# Minibinder substitutions against an Amphimedon queenslandica death domain-containing protein

The target is a death domain-containing protein from Amphimedon queenslandica, and the sequence shown may be one domain of it.

Target sequence: MPNPELLMKKVPLQRDLLRLFNGQSDQWQTIGTGLGVSHSDLMPLPGQALNNLGMIFDRWLKAYKNVTWKAICNLCEDWDQLGQSKAKVAKFLESDRAHEEYGTKPDFDG

Starting binder, the first template: GISYSDADLDRFLSDFSERELRRERRKFARAVGPEVIGALSLKQFKNAIFVKYVFFPDDSEESYREAYNLVVN

Predicted structure:
Amino acid sequence: MPNPELLMKKVPLQRDLLRLFNGQSDQWQTIGTGLGVSHSDLMPLPGQALNNLGMIFDRWLKAYKNVTWKAICNLCEDWDQLGQSKAKVAKFLESDRAHEEYGTKPDFDG
Amino acid sequence: GISYSDADLDRFLSDFSERELRRERRKFARAVGPEVIGALSLKQFKNAIFVKYVFFPDDSEESYREAYNLVVN
């Protein structure tokens, strides 16, 4: 299986973050806090959880501060309630698909 | 259905190249028919890609059909 360490410095695409985290979209406030992203303006309504998560990832990726797969792995390690997403991220980063998608992209150099 | 704004959909789809979008359209057309896909509004098609990629990530014909059915029903 491909080595996930090869992707740790790559910048995640929002589409992949949404795919991996959508099952825990109800955790968007925890995720925002863990990524250091402002989310106090987002409405805490059940129907808005996935939209709020998308906004949090967009803000995080635009901040250009340590926006790497390593930071996503650290987020999942730091917050026990993200165990489902942690498993999905780990599986994705060792997959052929992830290495085909990210393997030739430049490392983050913020 | 899923309630995602036009801006949210455009933000999500900005990660896709034109080639990737054409490939997704072809795969949807294979699953449900090109006339059916051609009848979708632009917003419905964007939603179908979002639903397929996020909720039905398998590359199977059935996954494309399931994503389509969720968007139109």

Every structure and binding effect described here is a computed prediction, and none has been measured.

## 1. F16M

Binder F16 sits in a loop and rests against target R15. Assessed with F16M, the binder is predicted to underperform the template. The candidate cannot be placed reliably on the target, so the contacts of M16 are unknown. A flat aromatic ring may support the arginine side chain better than a flexible methionine does.

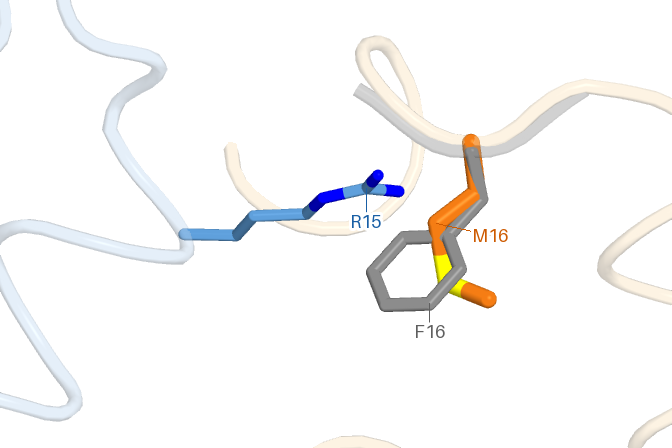
F16M laid onto the template's pose, with the old side chain in gray, the new one in orange and target R15 in blue. Only one of the repeated predictions is pictured each time, with dashes for its possible hydrogen bonds; the discussion ignores those that don't recur across predictions.

## 2. Y53H

Binder Y53, in helix 4, hydrogen-bonds to target R15 and D16 and lies against target R15 and R19. Y53H probably impairs binding, according to the prediction, and is dropped. No dependable bound arrangement emerges. Histidine is aromatic and polar but shorter, so it may fall short of the partners that tyrosine reaches.

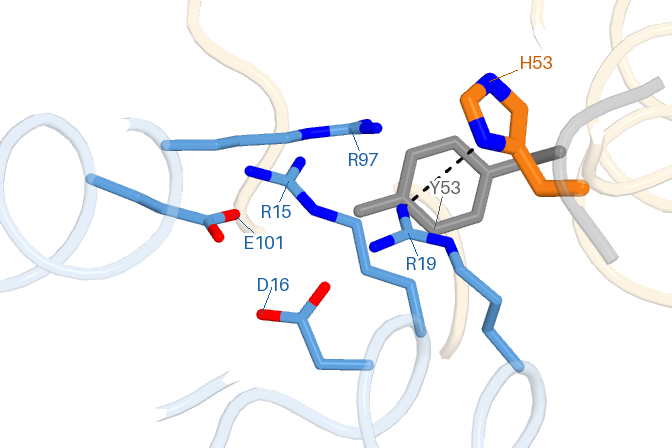
Y53H with target R15, D16, R19, R97 and E101.

## 3. R11K+F16M+Y53D

Binder R11, in helix 1, leans on target D58, while binder F16 and Y53 both meet target R15. The thing to know about R11K+F16M+Y53D is that it weakens the predicted interaction. The modelled complex is uncertain. Removing aromatic rings around target R15 is a plausible cause, and F16M is already unfavorable alone, but the shares of the other substitutions cannot be separated.

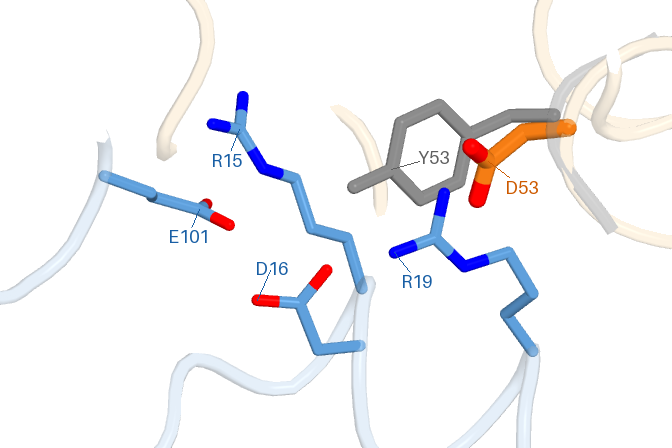
Y53D laid onto the template's pose, with target R15, D16, R19 and E101.

## 4. F12W+E20D+V54T

Binder F12 (helix 1) contacts target R15 and L18, and binder E20 (helix 2) forms a salt bridge with target R15. Binder V54 (helix 4) touches target L18 and N22, with a backbone hydrogen bond to the latter. For complex formation, F12W+E20D+V54T means a predicted loss. No trustworthy contacts are available. A bulkier ring, a shorter acid or a hydroxyl beside the target's leucine could each be responsible.

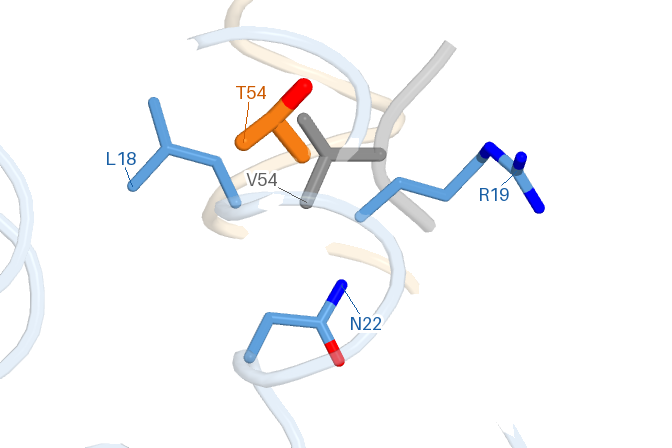
V54T with target L18, R19 and N22.

## 5. F55N

Binder F55, in helix 4, lies against target N22 and L50. With F55N, the binder is expected to do worse than the template. Its position on the target is unresolved. A small polar amide probably cannot replace the broad nonpolar face that phenylalanine offers target L50.

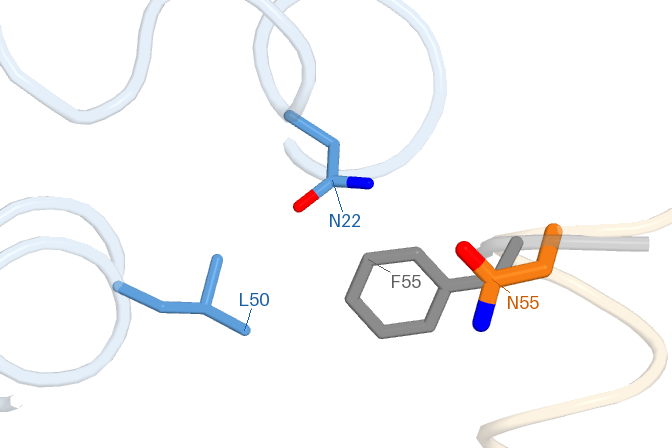
F55N with target N22 and L50.

## 6. E20K+Y53R+P57S

Binder E20 pairs with target R15, binder Y53 engages target R15, D16 and R19, and the binder's loop residue P57 grazes target R19. E20K+Y53R+P57S is predicted to impair binding. The candidate has no well-defined docking. It puts positive charges where the template meets target arginines, so repulsion is a reasonable inference, although no substitution is isolated.

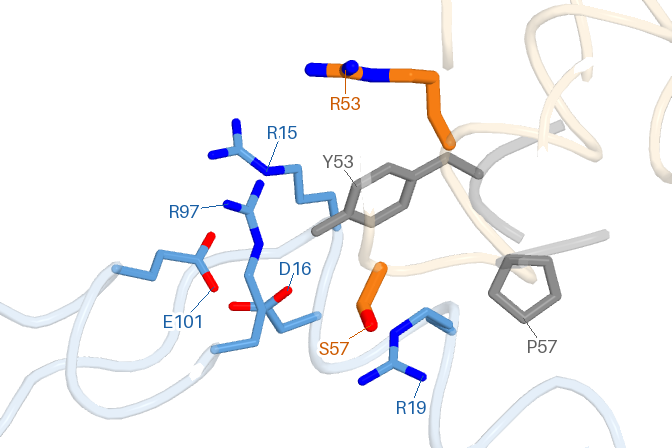
Y53R and P57S with target R15, D16, R19, R97 and E101.

## 7. V32G+I49F+F50M

Binder V32 (helix 2) and I49 (helix 4) have no lasting contact with the target, whereas binder F50 (helix 4) meets target L50. The main point about V32G+I49F+F50M is that it weakens the modelled interaction. The bound geometry is too uncertain to read. Glycine may loosen its helix, the added ring may crowd the fold, or methionine may fit the target's leucine less well.

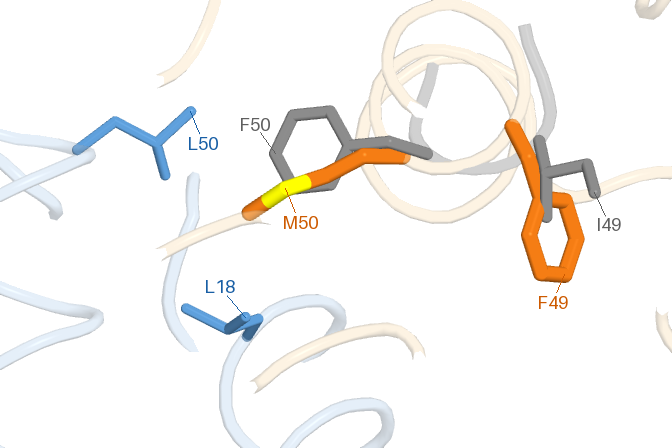
F50M and I49F with target L18 and L50.

## 8. R11H

This candidate changes only binder R11, the helix 1 residue beside target D58. The computed consequence of R11H for complex formation is a loss. No convincing placement is found. Histidine is shorter than arginine and mostly uncharged at neutral pH, which may make it a poorer partner for the aspartate.

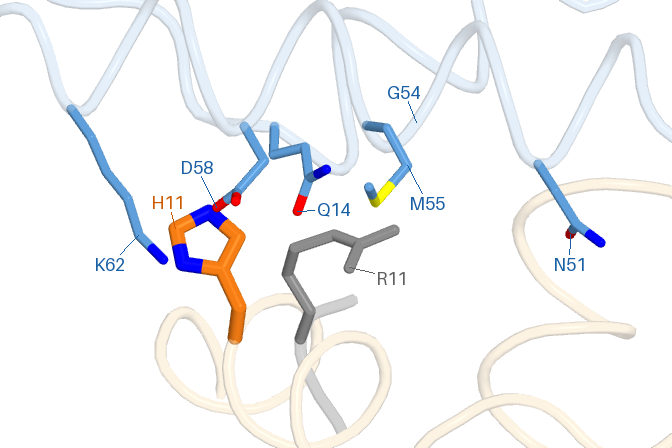
R11H with target D58 and nearby Q14, N51, G54, M55 and K62.

## 9. Y53I

Y53I replaces the binder tyrosine that spans target R15, D16 and R19. On assessment, the candidate falls below the template in predicted binding. Where isoleucine would sit is unclear. Since histidine also fares poorly, the position seems to call for tyrosine's combination of ring, reach and hydroxyl.

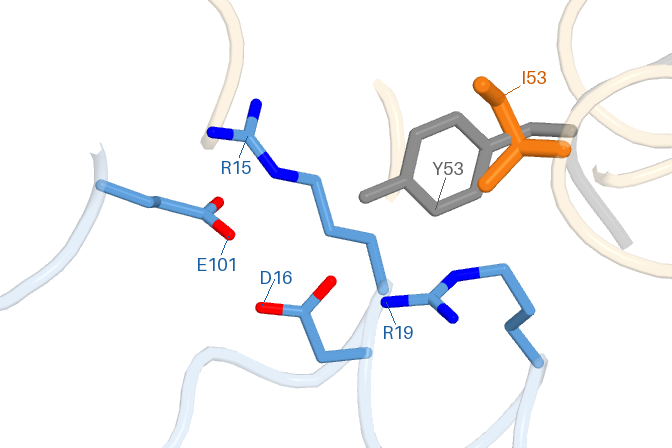
Y53I with target R15, D16, R19 and E101.

## 10. Y4S+F12D+V54T

The binder's loop residue Y4 covers target L50 and N51. Binder F12 meets target R15 and L18, and binder V54 meets target L18 and N22. Y4S+F12D+V54T probably hinders binding, as modelled. The complex is poorly defined. All three substitutions trade nonpolar surface for polar groups, which may leave the target's leucines without a good partner.

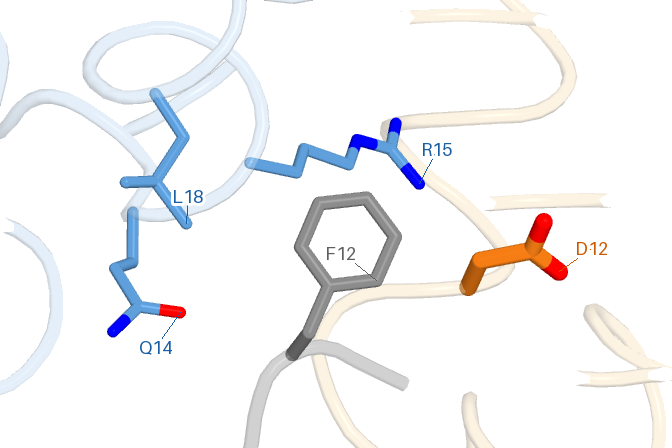
F12D laid onto the template's pose, with target Q14, R15 and L18.

## 11. Y4Q+F12L+E20Y

Binder Y4 touches target L50 and N51, while binder F12 and E20 give target R15 a ring and a countercharge. What matters about Y4Q+F12L+E20Y is that it is expected to weaken the interaction. The new contacts cannot be assigned. Tyrosine cannot keep the salt bridge, but losing the rings at binder positions 4 and 12 may count as much.

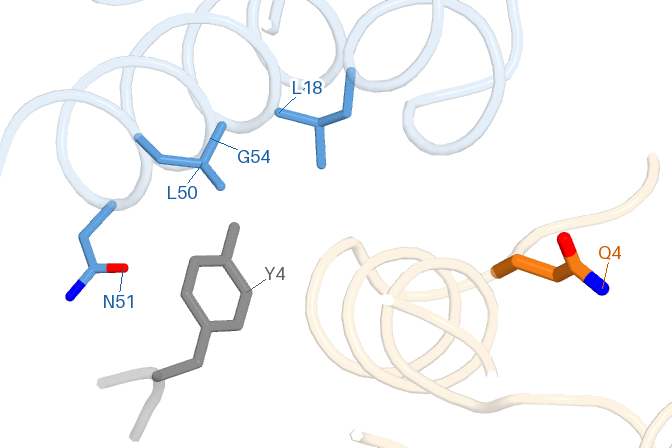
Y4Q laid onto the template's pose, with target L18, L50, N51 and G54.

## 12. R11S

R11S puts a small polar residue in place of the binder arginine next to target D58. The predicted effect on complex formation is a loss, so the starting design remains the template. No reliable binding mode appears. Serine, like histidine, lacks arginine's length and steady positive charge, which suggests that one or both matter here.

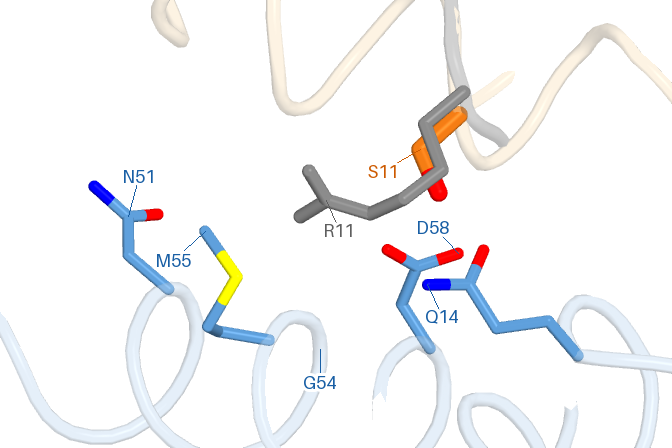
R11S laid onto the template's pose, with target Q14, N51, G54, M55 and D58.

## 13. F45Y

Binder F45, in helix 4, makes no consistent contact with the target. Assessed with F45Y, the binder is predicted to outperform the template by a wide margin, and it becomes the new template.

Y45 also has no regular partner on the target. Elsewhere, binder K52 comes close to target R19, a pairing of like charges that would not ordinarily help. The contacts do not explain the gain, though the added hydroxyl might act through the binder's own fold.

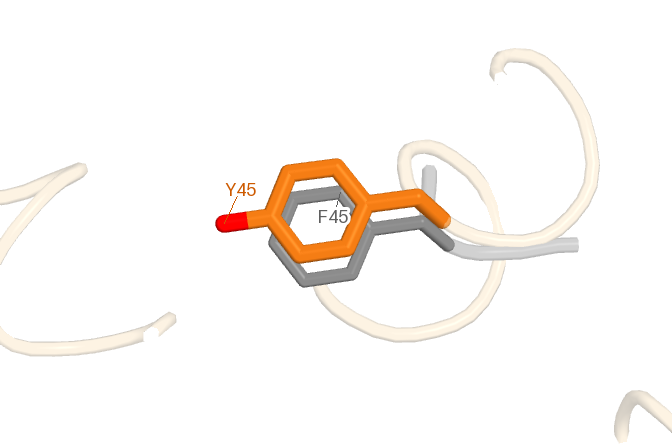
F45Y, with no target residue close enough to be drawn.

## 14. E24K

Binder E24, in helix 2, has no persistent target contact, and E24K reverses its charge. The prediction is that E24K greatly impairs binding, so the F45Y design stays as the template. The candidate cannot be positioned with any certainty, and the contacts offer no explanation. An altered charge balance within the binder is one possibility.

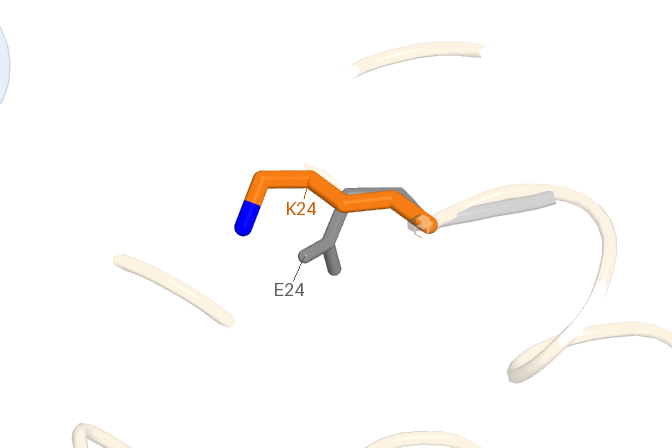
E24K laid onto the template's pose, with no target residue near enough to show.

## 15. A7S+D8L+E24K

Binder A7 and D8 lie in helix 1 and E24 in helix 2, and none steadily engages the target. The thing to know about A7S+D8L+E24K is that it greatly strengthens the predicted interaction. All three substitutions join F45Y in the template.

Binder L8 now rests on target N51 and G54, and binder S7 brushes target M55. The backbone of binder S5 gains a hydrogen bond to target N51. Binder K52 is no longer close to target R19, and binder F12 loses its contact with target L18.

Leucine plausibly suits the uncharged patch around the target's glycine better than aspartate does, but D8L is not tested alone. Because E24K by itself is strongly unfavorable, the gain probably depends on one or both helix 1 substitutions, and the effect of K24 may vary with context.

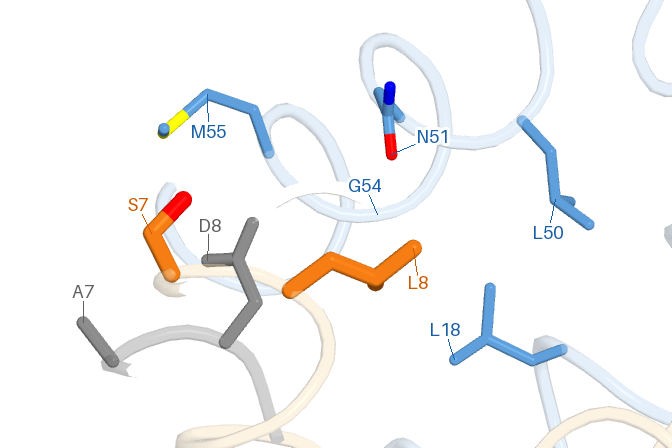
D8L and A7S with target L18, L50, N51, G54 and M55.

## 16. Y4V

In the current template, the binder's loop residue Y4 lies against target L50. For complex formation, Y4V amounts to a computed loss, and tyrosine is kept. Binder V4 only skims target N51 and no longer covers target L50. Valine is nonpolar but probably too short to reach the leucine from this loop.

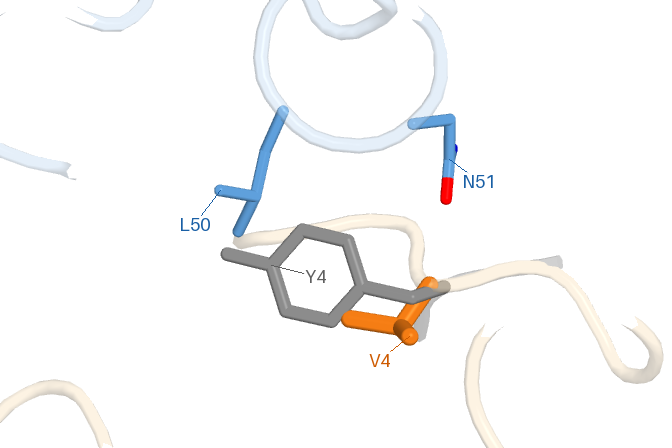
Y4V with target L50 and N51.

## 17. P34E

Binder P34 sits in helix 3 without a stable target contact. With P34E, the binder is predicted to outperform the template, and the substitution is carried forward. E34 has no steady partner on the target either, but binder S5 adds a side-chain hydrogen bond to target N51. Replacing proline may relax the helix, although the contacts do not show how this would affect S5.

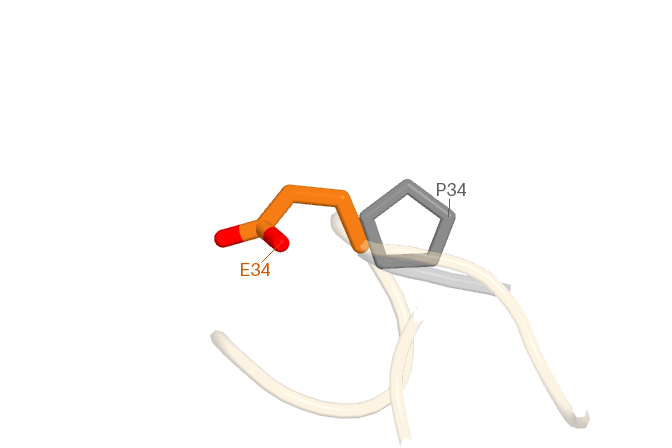
P34E, with no target residue close enough to be drawn.

## What the predictions favor

The best design is candidate 17, which carries A7S+D8L+E24K+P34E+F45Y. Its predicted binding is far better than that of the starting design, and its interface is modelled with confidence.

Final sequence: GISYSDSLLDRFLSDFSERELRRKRRKFARAVGEEVIGALSLKQYKNAIFVKYVFFPDDSEESYREAYNLVVN

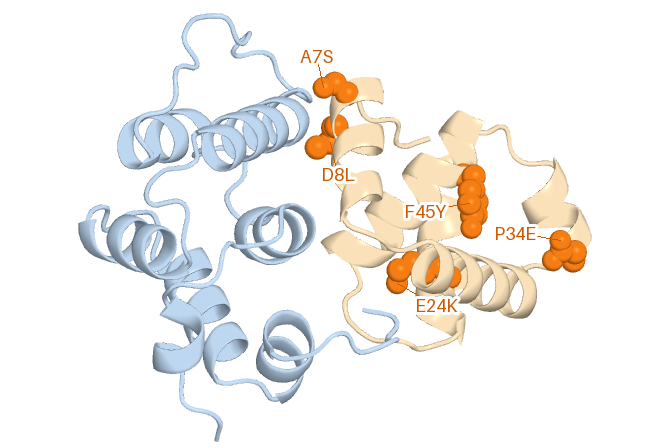
The whole final complex, with the target in pale blue, the binder in pale orange and the side chains that differ from the start as orange spheres.

The predictions favor surrounding target R15 with aromatic rings and acids. Binder F12, F16 and Y53 lie against it, binder E20 forms a salt bridge with it, and binder D15 hydrogen-bonds to the backbone of target Q14 and R15. Single substitutions support phenylalanine at binder position 16 and tyrosine at 53, which also engages target D16 and R19. Binder positions 12 and 20 are changed only in combinations, and 15 is untested.

Around target L18, N22, L50 and N51, the favored side chains are aromatic or aliphatic: binder Y4, L8, F50, V54 and F55, with the clearest evidence for large rings at 4 and 55. Hydrogen bonds from binder S5 to target N51, and from the binder V54 backbone to target N22, complete this patch.

Among the target's acids, D58 forms a salt bridge with binder R11, where arginine is preferred to histidine or serine, and D107 forms one with binder R19. Away from the interface, the predictions favor binder Y45 and E34, for reasons that remain unclear.

The predictions argue against shrinking the interface aromatics, shortening binder R11 or introducing E24K without A7S+D8L. More tentatively, they also disfavor positive charge facing target R15 and R19.